# Side-chain replacements in a nanobody against a Halobacillus WYL domain protein

Target sequence: MSDLMVRAKEEKAKIEIIYMSGQGTLTQRMIRVIAIRDTYILAYCFNRKEVRAFHTENILSAFPITNSRGVGA

Starting nanobody sequence: QVQLVESGGGLVQPGGSLRLSCAASGSTSSIINVGWYRQAPGEQRESVASMHDEDDILYADSVKGRFTISRDNAKNTVALQMNSLKPEDTAVYYCHAILLYRRVLSDYWGQGTQVTVSS

In silico complex, binder last:
Amino acid sequence: MSDLMVRAKEEKAKIEIIYMSGQGTLTQRMIRVIAIRDTYILAYCFNRKEVRAFHTENILSAFPITNSRGVGA
Amino acid sequence: QVQLVESGGGLVQPGGSLRLSCAASGSTSSIINVGWYRQAPGEQRESVASMHDEDDILYADSVKGRFTISRDNAKNTVALQMNSLKPEDTAVYYCHAILLYRRVLSDYWGQGTQVTVSS
């Protein structure tokens, strides 16, 4: 989790997270990380064109957005 | 709790410049992010510039190289320098702040200032 976030910030890469809201609702967010701190990350959310802070303990998973594998360059 | 007051909007010709300013008052030590949004009629409000600190700044692709967010350390203000303005930059511009206080995240908005770029 933290290594992916650091690399995503450094590379300005788009990643996907699953985030748990205060009512337990899970949301999928496509983001670009701006800042990483102990209790939150600050990120741009592409779907809403907004900057938002996410509590790190509520980020349940994160994955890079990858292109197809197994296809020649 | 914070209050945000924008200034500096107006009417300008294409290619011109404006400088927006946002004065923050209240519990300003809890602010973790400041930024500017804009909304044109009939459009979704969108982030234009965001600043966590001087090393963590994000601009919308449509304004990169033309707009610069900065802080005025003497006045507890955040500025948006807008150069090479285009008609599509016409919008109401809003100052925005994110606060973190005792693990609670909250958002605060200014009332907005109109920027009009007439062809």
């Amino acid at each position: 989790m933290s290594d992916l976030m650091v690399r995503a910030k450094e590379e300005k890469a788009k990643i996907e997270i699953i985030y748990m809201s205060g009512q337990g609702t899970l949301t999928q967010r496509m983001i670009r990380v701006i800042a990483i701190r102990d209790t939150y990350i600050l990120a741009y959310c592409f779907n809403r064109k907004e900057v938002r802070a996410f509590h790190t303990e509520n980020i349940l998973s994160a994955f890079p957005i990858t292109n197809s594998r197994g296809v020649g360059a | 709790q914070v209050q945000l007051v924008e200034s500096g909007g107006g009417l300008v010709q294409p290619g011109g410049s404006l400088r927006l300013s946002c004065a923050a008052s209240g519990s300003t030590s809890s602010i973790i992010n400041v930024g500017w949004y804009r909304q044109a009629p009939g459009e979704q409000r969108e982030s234009v510039a965001s600043m966590h600190d001087e090393d963590d700044i994000l601009y919308a692709d449509s304004v990169k190289g033309r707009f610069t967010i900065s802080r005025d350390n003497a006045k507890n203000t955040v500025a948006l320098q807008m150069n090479s303005l285009k008609p599509e930059d016409t919008a109401v511009y809003y100052c925005h702040a994110i606060l973190l206080y005792r693990r609670v995240l909250s958002d605060y908005w200014g009332q907005g200032t109109q920027v009009t770029v007439s062809s």

The target was a WYL domain-containing protein from Halobacillus. The site lay mainly on strands, where target Ile34, Tyr40, Leu42 and Val51 offered hydrophobic surface, accompanied by the basic Lys9 in a helix and Arg37 in a loop. Residues are numbered sequentially along each chain, not by an antibody scheme.

In the starting design, Ile32 and Asn33 of the binder's first complementarity-determining region (CDR1) rested on target Tyr40 and Leu42. CDR2 supplied acidic partners for target Lys9 and Arg37, while CDR3 ran along target residues Val51 to Glu57. Framework residues Tyr37, Gln44 and Ser47 hydrogen-bonded to the target backbone.

Each variant was compared with its parent sequence, the best design up to that point. All structures and outcomes here were predicted by computation, and none was checked by experiment.

## E54R/L105F

This variant was superior by the score and became the parent sequence. In CDR3, Phe105 kept the leucine's contacts with target Ala53 and His55 and also reached Tyr40 and Phe54. CDR2 position 54 had no stable contact before or after, so the broader aromatic surface was the likelier cause, although the two replacements were not separated.

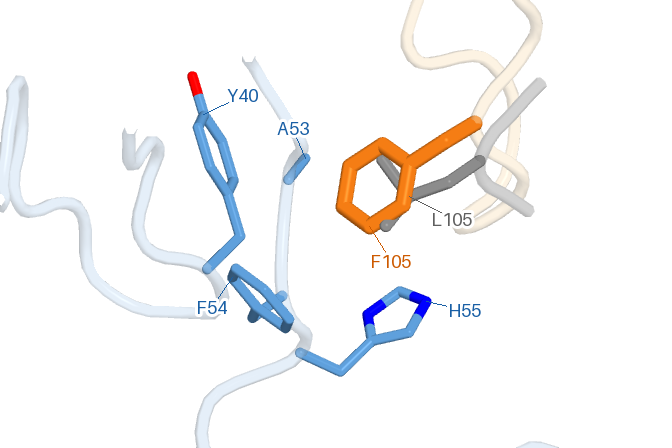
L105F with target Tyr40, Ala53, Phe54 and His55, showing the old side chain in gray, the new in orange and target residues in blue. The close-ups each come from a single predicted structure, whose polar contacts are dashed; the discussion ignores those that don't recur across predictions.

## I32W/S50F/L100G

Predicted affinity fell sharply, and the nanobody adopted a different pose. Binder Trp32 met target Glu50, whereas isoleucine had rested on Tyr40, and Gly100 gave up CDR3 packing on that same tyrosine. In CDR2, Phe50 lost the serine's light contacts. The larger rings may not have fitted the original arrangement.

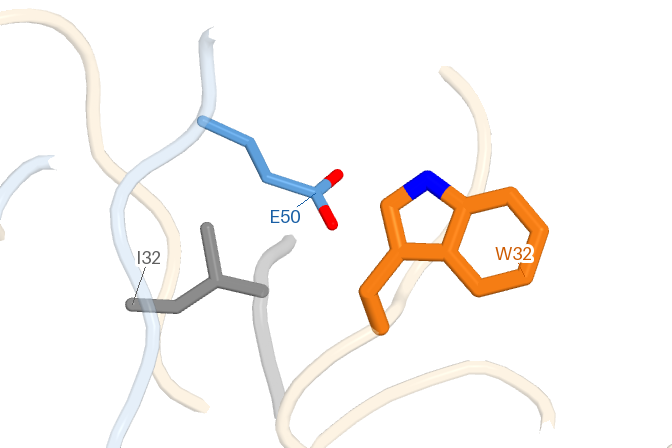
I32W with target Glu50, the old binder superimposed on the new pose.

## S50G/D53A/L58D

These CDR2 replacements were predicted to be strongly deleterious, and no reliable pose emerged. In the parent sequence, Asp53 had formed a salt bridge with target Arg37, and Leu58 had lain against target Arg32, Ile34 and Tyr44. Removing a charge pair while putting a carboxylate beside hydrophobic surface was plausibly costly.

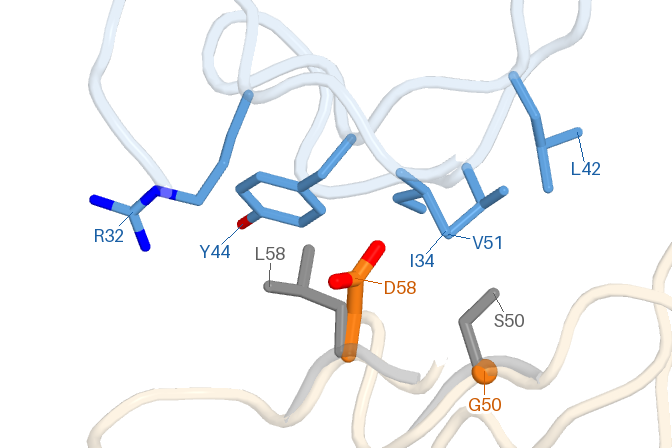
L58D and S50G overlaid on the earlier pose, with target Arg32, Ile34, Leu42, Tyr44 and Val51.

## H52S/R103G

Computed binding went up, and both replacements were carried forward. Ser52 in CDR2 kept a hydrogen bond to target Arg37 but shed the histidine's other contacts. Gly103 in CDR3 retained the backbone hydrogen bond to target His55 while losing a salt bridge to Glu57. Binder Arg54 and Ile98 gained packing on target Arg37 and Arg52, respectively, suggesting that smaller side chains let the loops settle differently.

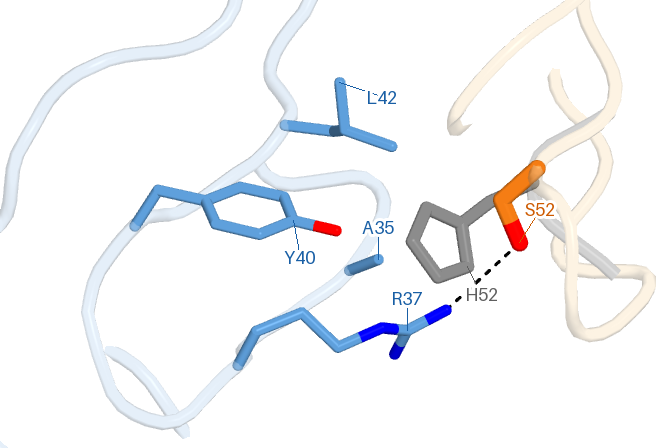
H52S with target Ala35, Arg37, Tyr40 and Leu42.

## R54K/F105H

This pair was inferior by the score. Binder Lys54 still lay against target Arg37, and His105 preserved the packing on target Tyr40, Ala53 and His55, even adding a hydrogen bond to His55. The contacts did not explain the decline.

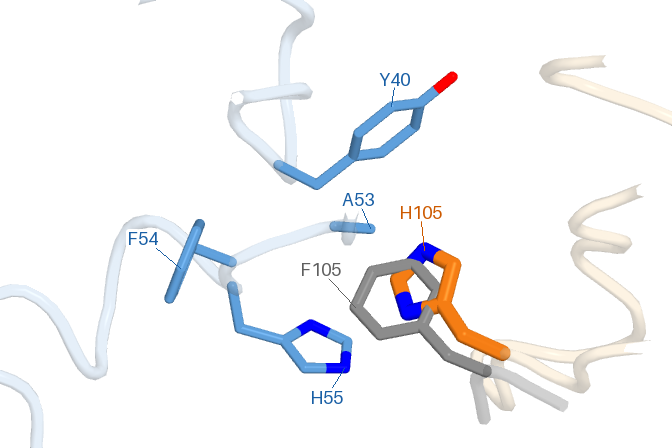
F105H with target Tyr40, Ala53, Phe54 and His55.

## S50I/R54D/D56M

The combination was predicted to destabilize the complex greatly. In CDR2, Met56 touched target Lys12 and Ile34 but lost the aspartate's salt bridges to Lys9 and Arg37. Binder Asp54 took over those bridges and Ile50 packed against target Val51, yet framework contacts with target Arg48 and Lys49 disappeared. Relocating the charge or enlarging residue 50 may have shifted the binder.

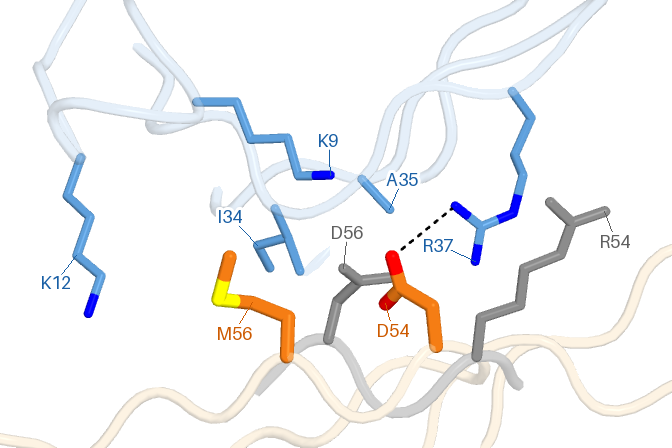
D56M and R54D with target Lys9, Lys12, Ile34, Ala35 and Arg37.

## I32P/I98A/G103F

Computed binding dropped steeply, and the nanobody could not be placed with confidence. Previously, binder Ile32 had contacted target Tyr40, Ile98 had covered target Val51 and Arg52, and the Gly103 backbone had bonded to target His55. Reduced hydrophobic packing or altered loop geometry could have been responsible.

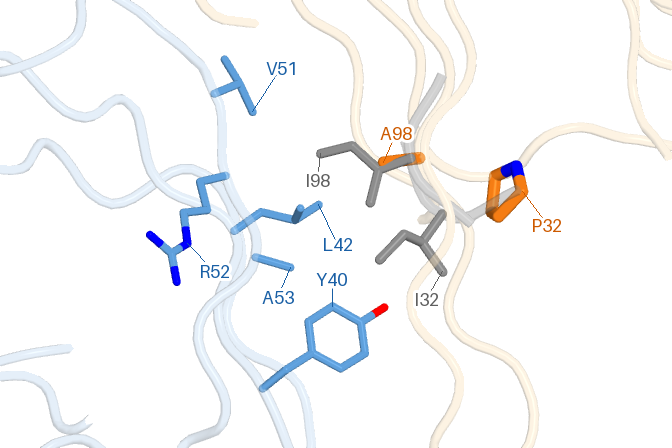
I98A and I32P overlaid on the earlier pose, with target Tyr40, Leu42, Val51, Arg52 and Ala53.

## S52N/D56N/L100Y

This variant was far inferior by the score. Binder Asn56, similar to aspartate in shape but uncharged, lost the salt bridges to target Lys9 and Arg37. Binder residues 52 and 54 also lost their hold on Arg37. A new hydrogen bond from Tyr100 to target Thr39 apparently could not compensate.

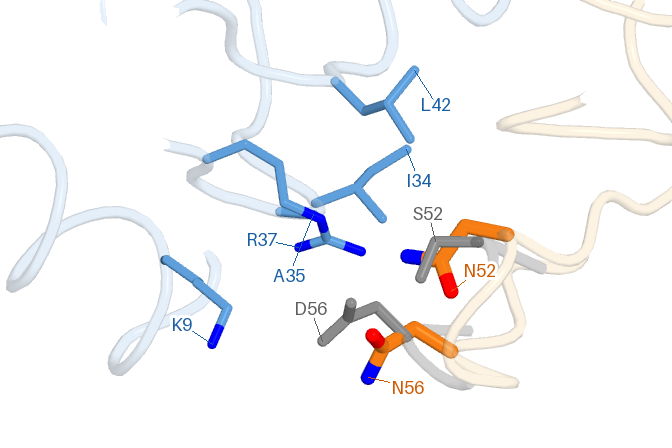
D56N and S52N with target Lys9, Ile34, Ala35, Arg37 and Leu42.

## S52G/H96P/F105L

Predicted affinity fell by a wide margin. Binder Gly52 lost the hydrogen bond to target Arg37, and Leu105 no longer reached target Tyr40. His96, at the base of CDR3, had only grazed target Val51, so any harm from proline more probably arose through backbone conformation.

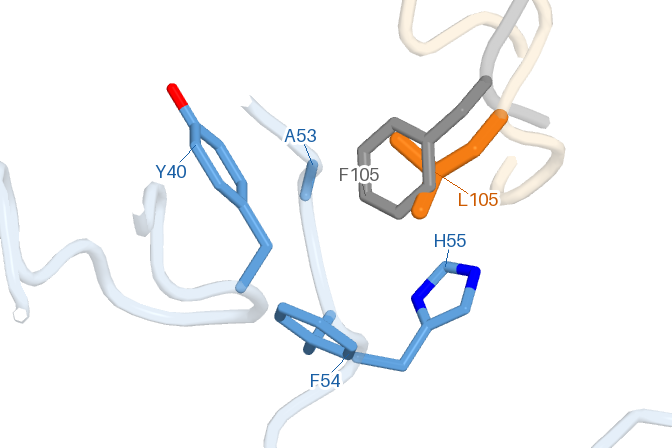
F105L with target Tyr40, Ala53, Phe54 and His55.

## R54Q/F105N

These replacements were predicted to be deleterious. Binder Gln54 stayed against target Arg37 without the clash of like charges, and framework Asp61 gained a salt bridge to target Arg32. However, the small, polar Asn105 lost target Tyr40 and only brushed Ala53 and His55, which probably outweighed those gains.

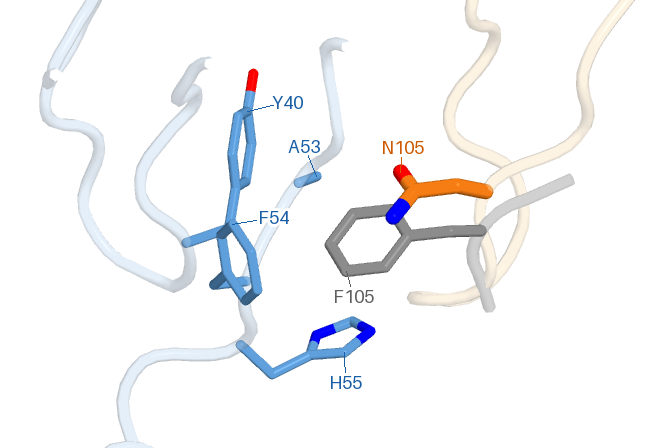
F105N with target Tyr40, Ala53, Phe54 and His55.

## I32Y/S50A/H96K

Computed binding went down markedly, leaving no trustworthy pose to inspect. Binder Ile32 had packed against target Tyr40, while Ser50 and His96 had lightly touched target Val51. A bulky ring or a new charge might have fitted poorly there, but the cause remained unresolved.

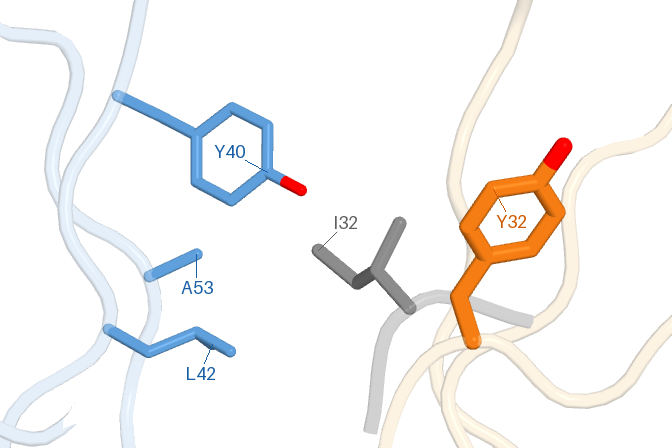
I32Y overlaid on the earlier pose, with target Tyr40, Leu42 and Ala53.

## N33V/H96V

This pair was predicted to destabilize the complex. In CDR1, Val33 kept contact with target Leu42 and added Val51. Binder Val96 lost the histidine's faint contact with Val51, and framework Gln44 lost its hydrogen bond to the backbone of target Arg48. Those losses may have offset the extra packing.

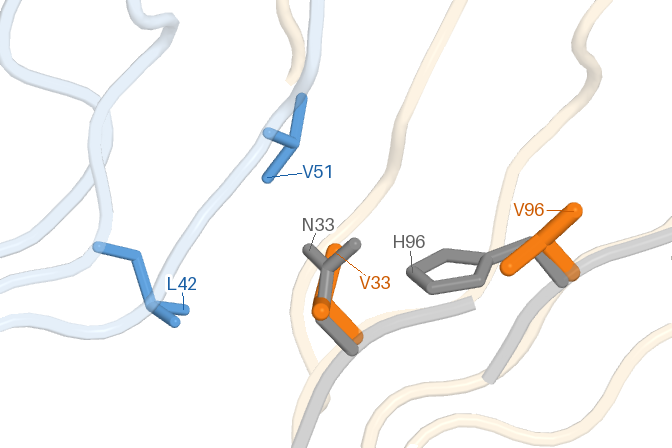
N33V and H96V with target Leu42 and Val51.

## N33L/D56E/L100D

Predicted affinity rose, and this variant became the parent sequence. Binder Leu33 spanned target Ile34 and Leu42, a nonpolar surface likely to suit leucine better than asparagine. The longer Glu56 preserved the salt bridges to target Lys9 and Arg37 and added packing on Lys9. Binder Leu58 and Asp61 also engaged target Arg32.

Together, these gains apparently outweighed Asp100's weaker contact with target Tyr40 and the loss of Gly103's hydrogen bond to target His55.

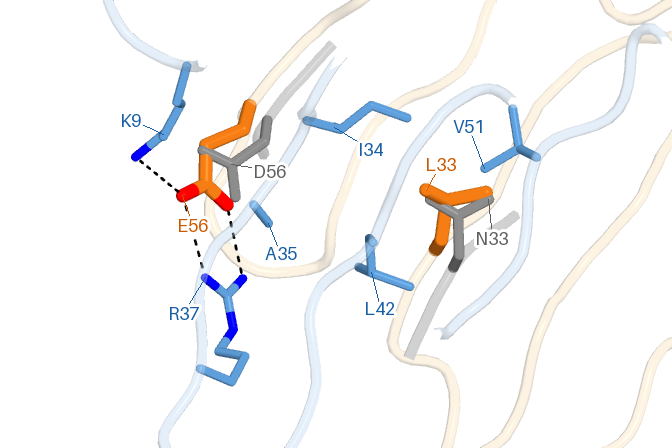
D56E and N33L with target Lys9, Ile34, Ala35, Arg37, Leu42 and Val51.

## D53W/H96I

The variant was predicted to be severely deleterious. Binder Trp53 lay against target Arg37 but could not reproduce the aspartate's salt bridge. Ile96 made no persistent contact, and binder Leu33 slipped off target Ile34. Either replacement could have contributed.

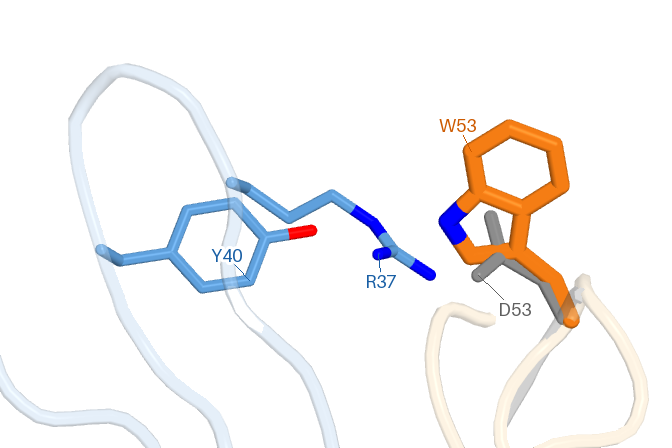
D53W with target Arg37 and Tyr40.

## E56D/D107N

These replacements were predicted to be neutral and were not kept. Binder Asp56 formed the same salt bridges to target Lys9 and Arg37 as glutamate, suggesting that charge mattered more than length. CDR3 position 107 had no steady target contact in either form.

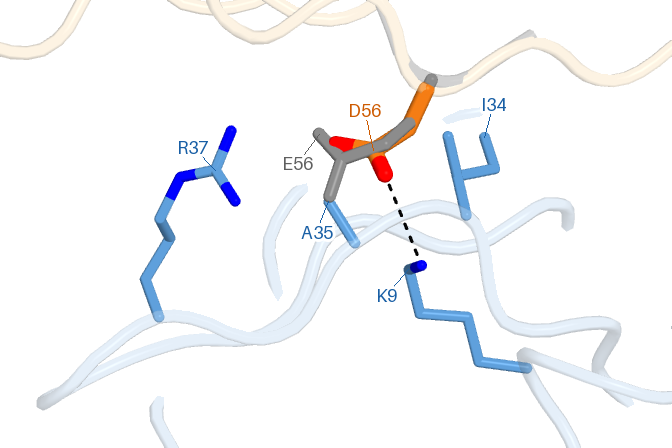
E56D with target Lys9, Ile34, Ala35 and Arg37.

## D53N/D100E

Computed binding was essentially unchanged, so the parent sequence stood. Binder Asn53 exchanged the salt bridge to target Arg37 for a hydrogen bond, implying that a neutral polar partner could suffice. Glu100 lost only a marginal contact with target Tyr40.

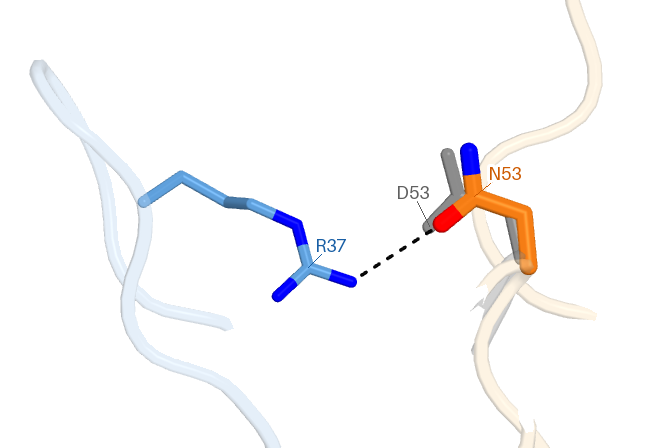
D53N with target Arg37.

## N33L/H52S/E54R/D56E/L100D/R103G/L105F

The best design overall combined these replacements: QVQLVESGGGLVQPGGSLRLSCAASGSTSSIILVGWYRQAPGEQRESVASMSDRDEILYADSVKGRFTISRDNAKNTVALQMNSLKPEDTAVYYCHAILDYRGVFSDYWGQGTQVTVSS

It was far superior to the starting design by the score, and its interface was predicted with confidence.

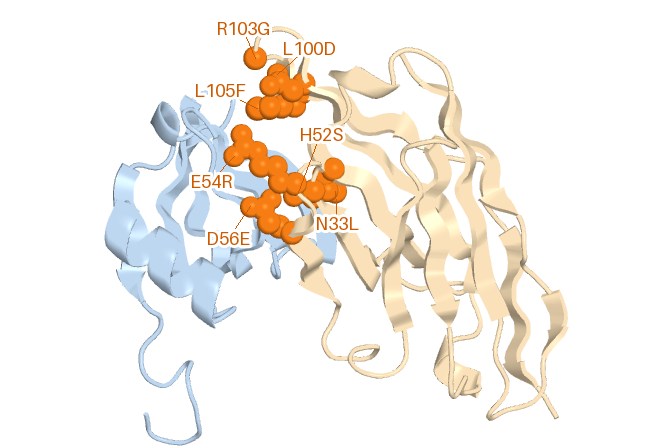
The whole final complex, with the target in pale blue, the binder in pale orange and side chains that differ from the start as orange spheres.

The predictions favored hydrophobic coverage of the target's strands by binder Ile32, Leu33, Leu58 and Ile98, with a nonpolar aromatic ring at 105 against target Tyr40, Ala53 and His55. They also favored an acid of either length at binder position 56, facing target Lys9 and Arg37, and aspartate or asparagine at 53. Framework Tyr37, Gln44 and Ser47 supplied hydrogen bonds to the target backbone, and Asp61 paired with target Arg32. Serine at binder position 52, an acid at 100 and glycine at 103 were accommodated.

The predictions disfavored variants that removed the charge at binder position 56, gave up Phe105, or replaced Ile32, Ser50 or His96, even though the last two scarcely touched the target. Because every variant combined replacements, these preferences remained inferences about the individual positions.